User: My target is a type VI secretion protein from Enterobacterales, possibly a single domain of it, and my binder is an 87-residue minibinder.

Target sequence: MRVSAKSEYSAEQYIKNYALSVCVAKGYNSKEVKDDASAAARGYLEFGDYPLAAHSAVRKVVDEFLAKTYSSQSGEPMTLAKCIDVYHSAELGKIVKQYKGKEDG

Starting binder: LLALSNEAFRAIKNRDPKRAMELIKEFAAELRRRFGVNDLDARVRSLQRMVDAGDPKGSPALLRSMARKAAALEVSASIFDPDYPNQ

Backbone model:
């Protein structure tokens, strides 16, 4: 079986995947999860086309979502739901629009 | 690191080769200091040639590649090291 994920994503999808990956990496405490999600985030940053300033802005949005309080019946932190919400957020969409077509420099 | 690379991009755009190369060398030195990245001398020499020649496409492209590799290293640092400076 061949594995290739690199060429399948648009620039917009790469930065949204970056946002999700960073959120998981920051929001979970397991070393295994943090290592895996951090590696994914690095890959999506490297293969994408959005400027680095956009990625910095994304990290700030991720921090804001992770700081939110979500309710659960059994007291879980709901980290995964927060990260899915980041992916679909208006805040991320604003960054995607703001930096579309921009270059570093 | 992002501030250094951004300043270097601006110097290239403003056709200030002396300032551009000062910033590029500082950026490369910081990469070596923070992350132990080796094999930067060839890239710095290539940037020197392109900047001196006034290459409007080659020098920004190579600098961008270096800056993106640096940012990838910073992702891990920012996640695992609470003292890592936010840039």
């Amino acid at each position: 079986m061949r594995v290739s994920a690199k060429s399948e994503y648009s620039a917009e999808q790469y930065i949204k995947n970056y946002a999700l990956s960073v959120c998981v990496a920051k929001g979970y405490n397991s070393k295994e999860v943090k290592d895996d999600a951090s590696a994914a985030a690095r890959g999506y940053l490297e293969f994408g086309d959005y400027p680095l300033a956009a990625h910095s802005a994304v990290r700030k949005v991720v921090d804001e979502f992770l700081a939110k309080t979500y309710s659960s019946q059994s007291g879980e932190p709901m980290t995964l739901a927060k990260c899915i919400d980041v992916y679909h957020s208006a805040e991320l969409g604003k960054i995607v629009k703001q930096y579309k077509g921009k270059e570093d420099g | 690191l992002l501030a250094l690379s951004n300043e270097a991009f601006r110097a290239i755009k403003n056709r200030d080769p002396k300032r551009a190369m000062e910033l590029i060398k500082e950026f490369a030195a910081e990469l070596r200091r923070r992350f132990g990245v080796n094999d930067l001398d060839a890239r710095v020499r290539s940037l020197q040639r392109m900047v001196d020649a006034g290459d409007p496409k080659g020098s920004p492209a190579l600098l961008r590649s270096m800056a993106r590799k640096a940012a990838a290293l910073e992702v891990s640092a920012s996640i695992f090291d609470p003292d890592y400076p936010n840039q």

What is the site like?

Reply: It is mostly helical, mixing nonpolar and aromatic target residues such as Y18, L45 and L52 with charged ones such as R42, E46 and R59. All structures and outcomes here are computed, not measured.

User: The starting binder is the first parent, the best design so far, and has no reliable placement on the target. Should I prioritize I79T, in its helix 4?

Reply: No, deprioritize it; predicted binding falls. The variant cannot be placed reliably either, so contacts offer no explanation.

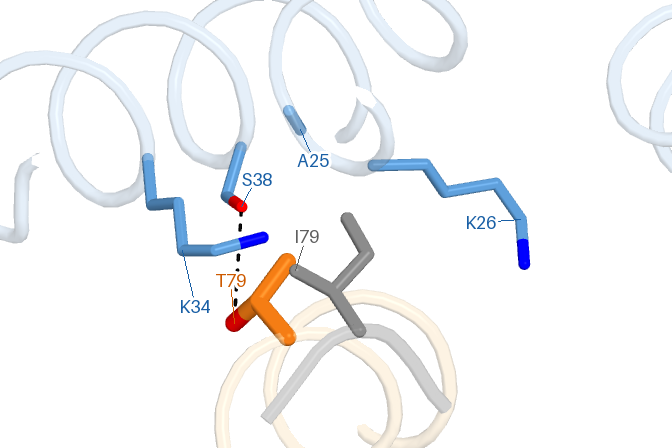
I79T is shown with the old side chain gray, the new one orange, and target A25, K26, K34 and S38 blue. Each close-up shows one of several predicted models, with close polar atoms joined by dashes; the description keeps to bonds found in a majority of the models.

User: Is R64N+A72Y+F80D+Q87Y expected to increase affinity? Binder Q87 is in a loop and the rest are in helix 4, all without dependable contacts.

Reply: No, a decrease is expected. The pose remains uncertain, and no single substitution can be blamed.

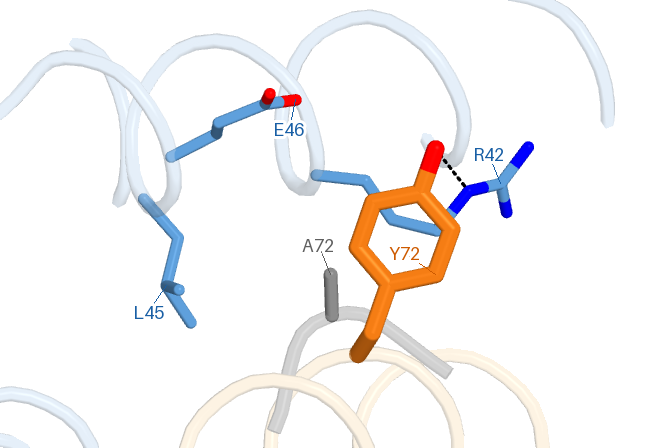
A72Y is shown with target R42, L45 and E46.

User: Does S78T, also in helix 4 and without known contacts, outperform the parent?

Reply: Yes, it is predicted to, and it becomes the parent. The binder now has a defined pose, with T78 against target R59. Threonine's extra methyl may offer more surface to the arginine's nonpolar stem.

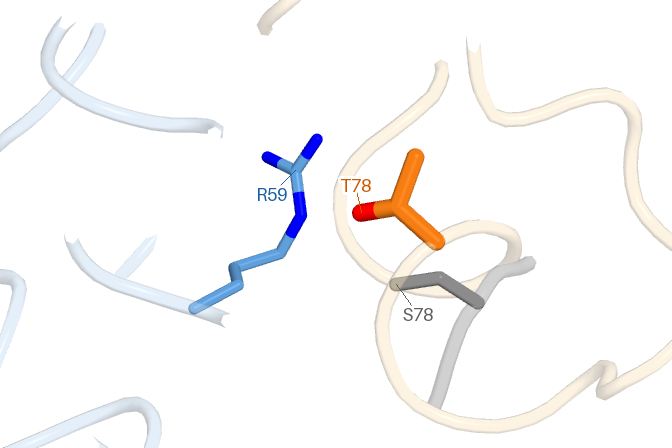
S78T is shown with target R59.

User: Binder G58 lies in a loop, with no consistent target contact. Should I prioritize G58A?

Reply: Yes, predicted binding rises sharply, and G58A is carried forward. A58 makes no lasting contact either, but binder R68 gains a hydrogen bond to the backbone of target E46, and binder K69 packs and forms a salt bridge with that glutamate. Binder L2, F9 and R64 leave target L52, G105 and E103, respectively. Alanine may act indirectly by stiffening the loop.

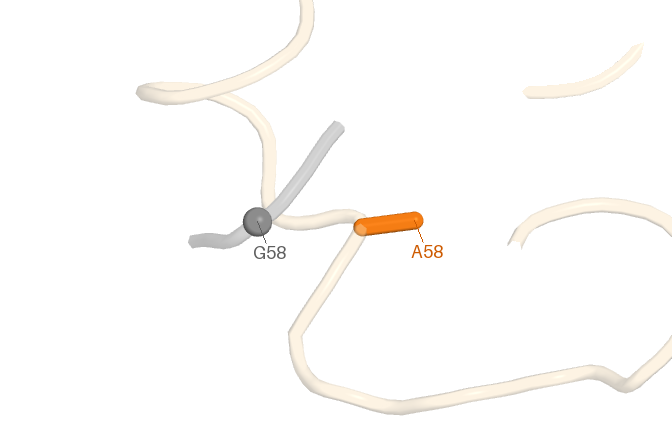
G58A is shown with the old binder laid onto the new pose and no target residue close enough to draw.

User: Binder V75, in helix 4, rests against target L45 and R59. Is V75T expected to increase affinity?

Reply: No, a large decrease is expected. T75 lies against target Y18 instead, while binder K13, I79 and F80 lose their contacts with target G105, R59 and K26. In this pose, a hydroxyl seems a poor replacement for valine's methyl.

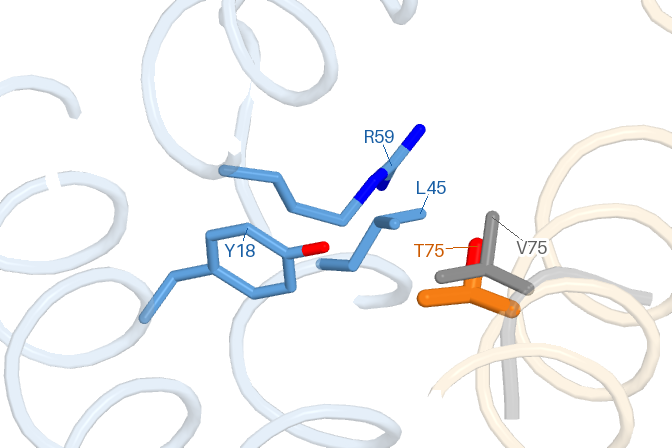
V75T is shown with target Y18, L45 and R59.

User: Binder K13, in helix 1, hydrogen-bonds to the backbone of target G105. Does K13I outperform the parent?

Reply: No, it is predicted to underperform badly, with no trustworthy pose. An isoleucine side chain cannot donate that bond, which may help hold this parent in place.

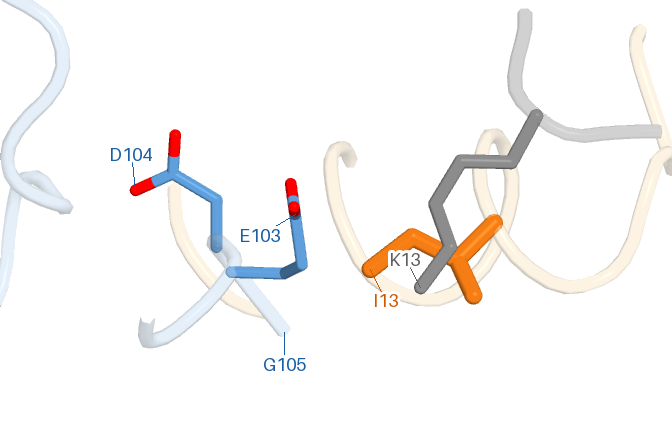
K13I is shown with target E103, D104 and G105.

User: Should I prioritize M50E+K69Y? Binder M50, in helix 3, has no regular target partner, while K69, in helix 4, has its packing and salt bridge with target E46.

Reply: Yes, predicted binding rises, and both are kept. Y69 still lies against E46, without the salt bridge, and the pose shifts. The backbone of binder G36 now hydrogen-bonds to target K31, and target R42 gains a salt bridge from binder D39 and packing from L40. Binder F9, K13 and L73 lose contacts with target D104, G105 and R42. The rearrangement may explain the gain, but neither substitution is tested alone.

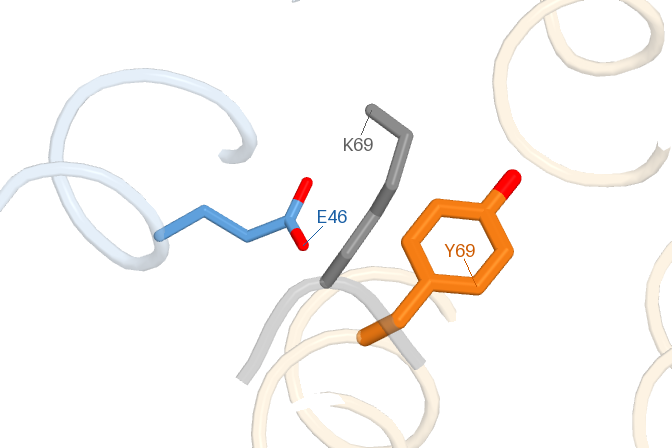
K69Y is shown with target E46.

User: Is S5G+V37I+A67Q+V75T expected to increase affinity? In the binder, S5 in helix 1 has no stable contact, and loop residue V37 grazes target R42. In helix 4, A67 grazes target L52 and V75 now sits against target Y18.

Reply: Yes, an increase is expected, and all four enter the parent. G5 and I37 behave like their predecessors, Q67 packs against L52, and T75 adds a hydrogen bond to Y18. Binder R68 and I79 gain packing with target L45 and K26, and binder E74 forms a salt bridge with target R59. V75T, costly earlier, may suit the shifted pose because its hydroxyl has a partner, though this trial does not isolate it.

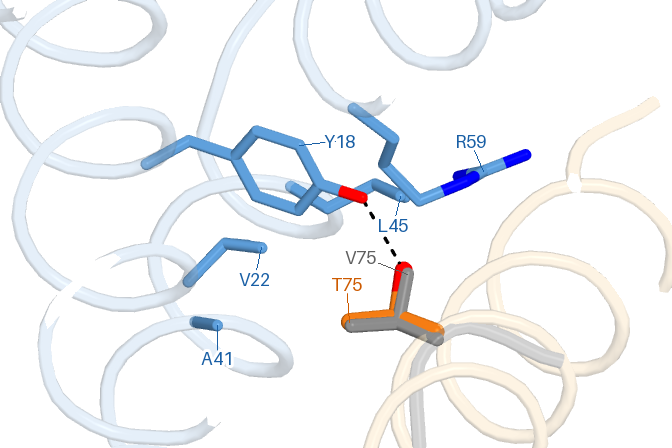
V75T is shown with target Y18, V22, A41, L45 and R59.

User: Binder A71, in helix 4, nestles against target L45 and L52. Loop residue N86 contacts target R59 and K60 and hydrogen-bonds to D63. Does A71L+N86H outperform the parent?

Reply: No, modelled binding is far weaker. L71 keeps its partners and adds target H55, while H86 holds D63 but loses R59 and K60. Binder F9 replaces R68 against target L52, and binder I79 leaves target K26. Crowding by leucine or poorer packing by histidine could be responsible.

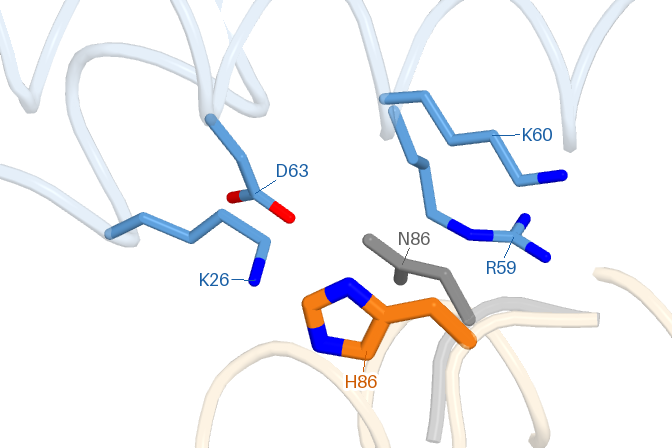
N86H is shown with target K26, R59, K60 and D63.

User: Binder I79 lies against target A25, K26 and S38. Should I prioritize I79V?

Reply: There is no particular reason to; predicted binding is about unchanged, so the parent stays. V79 retains only A25, and binder F80 loses target S38. Those lost contacts apparently contribute little.

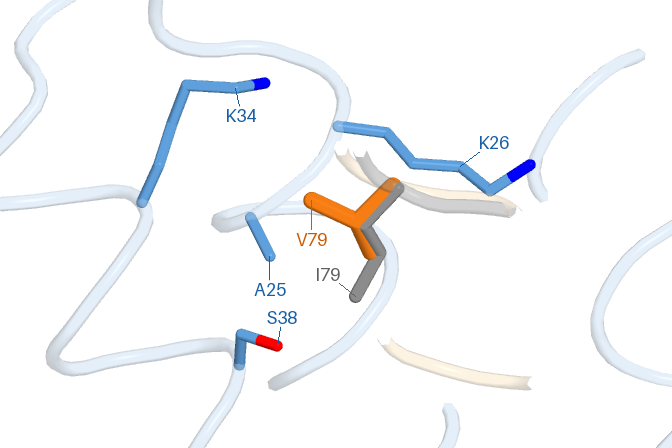
I79V is shown with target A25, K26, K34 and S38.

User: Binder T78 leans on target R59. Is T78I expected to increase affinity?

Reply: No, essentially no change is expected, and T78 stays. I78 also meets R59, suggesting that packing matters here more than the hydroxyl. Binder E74 loses its salt bridge, and R68 and I79 leave target L52 and K26, at no evident net cost.

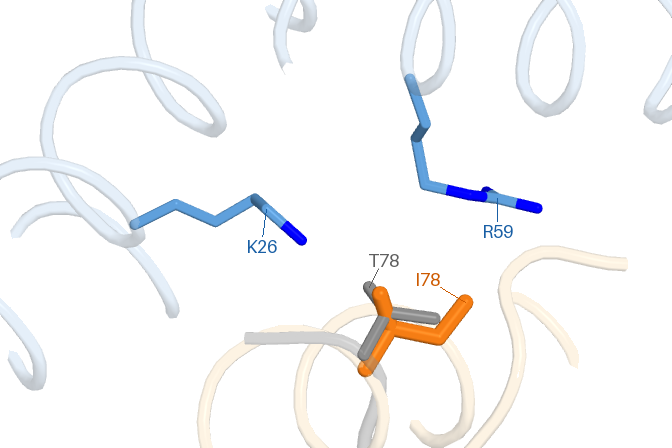
T78I is shown with target K26 and R59.

User: Does I37L+Y69L+F80D+N86K outperform the parent? Binder I37 brushes target R42, Y69 covers target E46, F80 covers target K34 and S38, and N86 engages target R59, K60 and D63.

Reply: No, it is predicted to fall far short. L37 still brushes R42, L69 hardly reaches E46, and D80 and K86 have no persistent contacts. Binder G36 and S76 lose hydrogen bonds to target K31 and S38, and R68 loses packing with target L45. Removing the aromatic rings probably costs surface, and R59 and K60 may repel the lysine, but these effects cannot be separated.

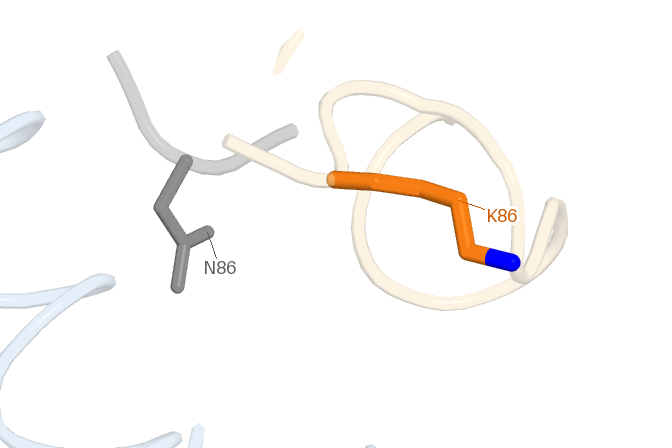
N86K is shown with the old binder laid onto the new pose and no target residue near enough to draw.

User: Binder G36, in a loop, bonds through its backbone to target K31, and A72, in helix 4, sits against target R42. Should I prioritize G36Y+A72N?

Reply: No, predicted binding falls steeply, and no convincing pose remains. The loop may need glycine's flexibility, or asparagine may fit poorly against R42.

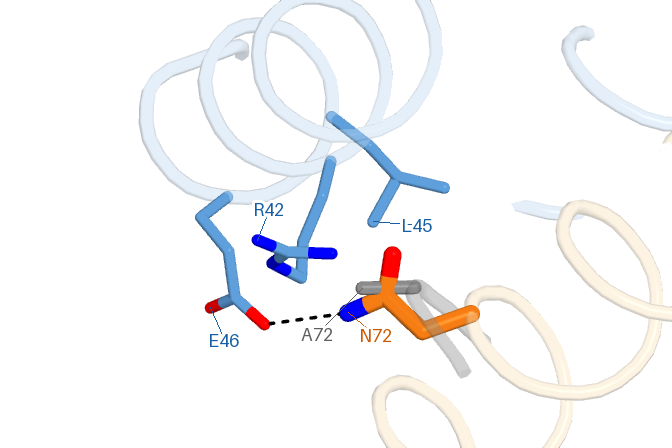
A72N is shown with target R42, L45 and E46.

User: Is D39E+R64M+R68P+Y69P expected to increase affinity? Binder loop residue D39 pairs with target R42, R64 skims target D49 and D104, and Y69 covers target E46. Binder R68 hydrogen-bonds to the target backbone at L45, G48 and Y50, packs against L45 and L52, and forms a salt bridge with D104.

Reply: No, a large decrease is expected, and the binder has no reliable placement. Adjacent prolines probably disrupt helix 4, besides removing the R68 network, although the other substitutions may contribute.

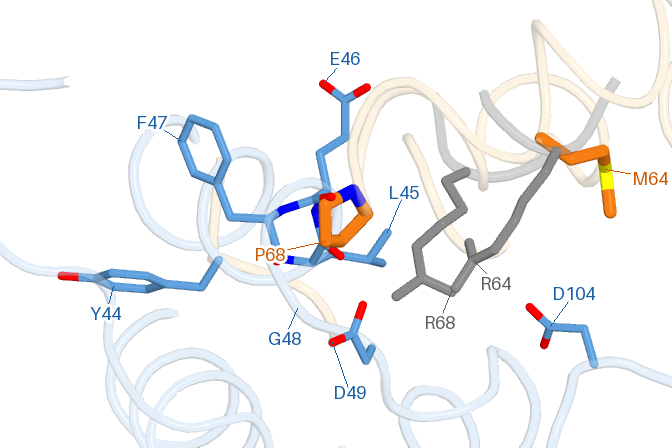
R68P and R64M are shown with the variant laid onto the earlier design's pose, beside target Y44 through D49 and D104.

User: Binder A71 sits against target L45 and L52, and I79 against target A25, K26 and S38. Does A71M+I79V outperform the parent?

Reply: No, it is predicted to underperform. M71 keeps both partners, V79 retains only A25, and binder F80 loses target S38. Since I79V alone is about neutral, methionine is the likely cause, perhaps because it is too bulky for the space alanine fills.

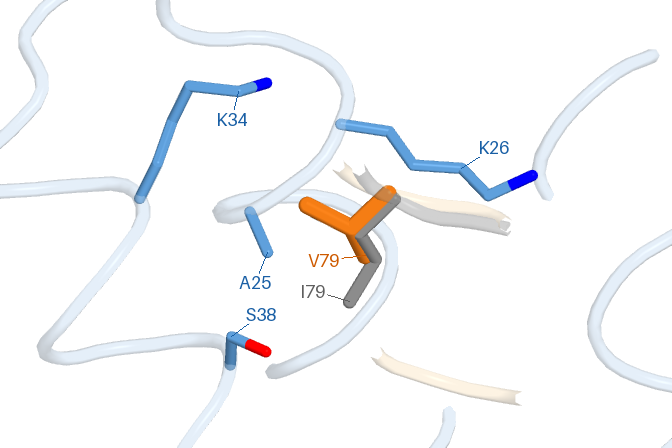
I79V is shown with target A25, K26, K34 and S38.

User: Should I prioritize Y69K+T78P? These helix 4 positions currently touch target E46 and R59, respectively.

Reply: No, predicted binding drops sharply, and the pose becomes uncertain. Lysine at 69 supports a defined pose in an earlier parent, so proline distorting the helix is the likelier cause, though unproven.

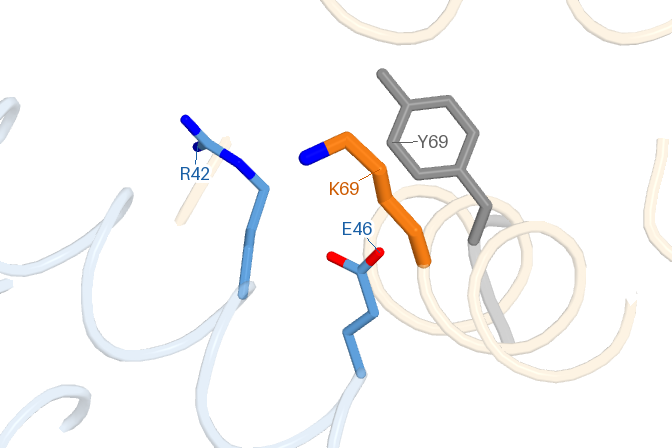
Y69K is shown with target R42 and E46.

User: Is R64K+T75E+T78I+F80L expected to increase affinity? Along binder helix 4, R64 skims target D49 and D104, T75 packs and hydrogen-bonds with target Y18, T78 meets target R59, and F80 covers target K34 and S38.

Reply: No, a large decrease is expected. E75 keeps both interactions with Y18 and adds a salt bridge to R59, which I78 still touches. However, K64 has no lasting contact, and L80 only grazes target K34, D35 and S38. Binder G36, L40 and A71 also lose their contacts with target K31, R42 and L45. These losses seem to outweigh the new salt bridge; the larger glutamate or the missing ring may lie behind them, but neither is isolated.

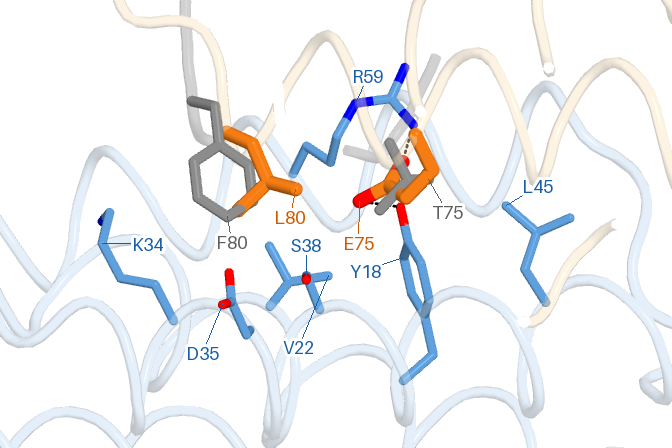
T75E and F80L are shown with target Y18, V22, K34, D35, S38, L45 and R59.

User: Which design is best overall, and what does this target want from a binder?

Reply: The best carries S5G+V37I+M50E+G58A+A67Q+K69Y+V75T+S78T. It has a confidently modelled interface and is predicted to bind far better than the start.

Final binder: LLALGNEAFRAIKNRDPKRAMELIKEFAAELRRRFGINDLDARVRSLQREVDAGDPKASPALLRSMQRYAAALETSATIFDPDYPNQ

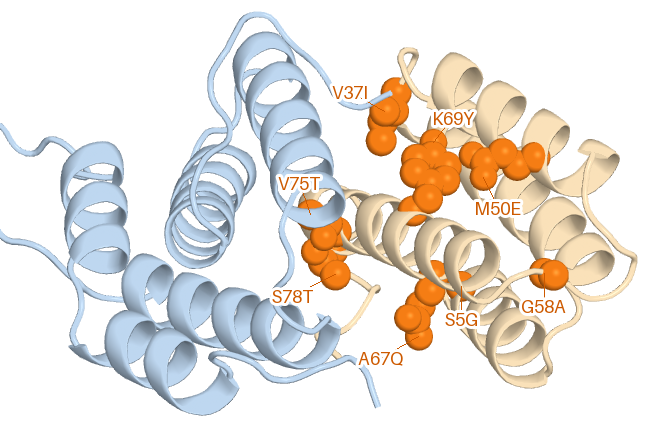
The final complex is shown with the target pale blue, the binder pale orange, and side chains that differ from the start as orange spheres.

The predictions favor an unbroken binder helix 4 carrying most of the interface. Arginine at 68 ties into the target backbone at L45, G48 and Y50 and pairs with target D104, flanked by glutamine at 67 on target L52 and tyrosine at 69 on target E46. Small alanines at 71 and 72 fit against target L45, L52 and R42. Threonine at 75 appears suitable when the pose lets it hydrogen-bond to target Y18. Position 78 takes threonine or isoleucine against target R59, 79 takes isoleucine or valine against target A25, and phenylalanine at 80 covers target K34 and S38.

In the binder's loops, the predictions favor glycine at 36 by target K31, aspartate at 39 opposite target R42, asparagine at 86 by target D63, and alanine at 58 despite its lack of direct contact. They argue against prolines in helix 4, larger side chains at 36, 71 or 72, losing the ring at 80, and lysine or histidine at 86, although those warnings come from combined substitutions.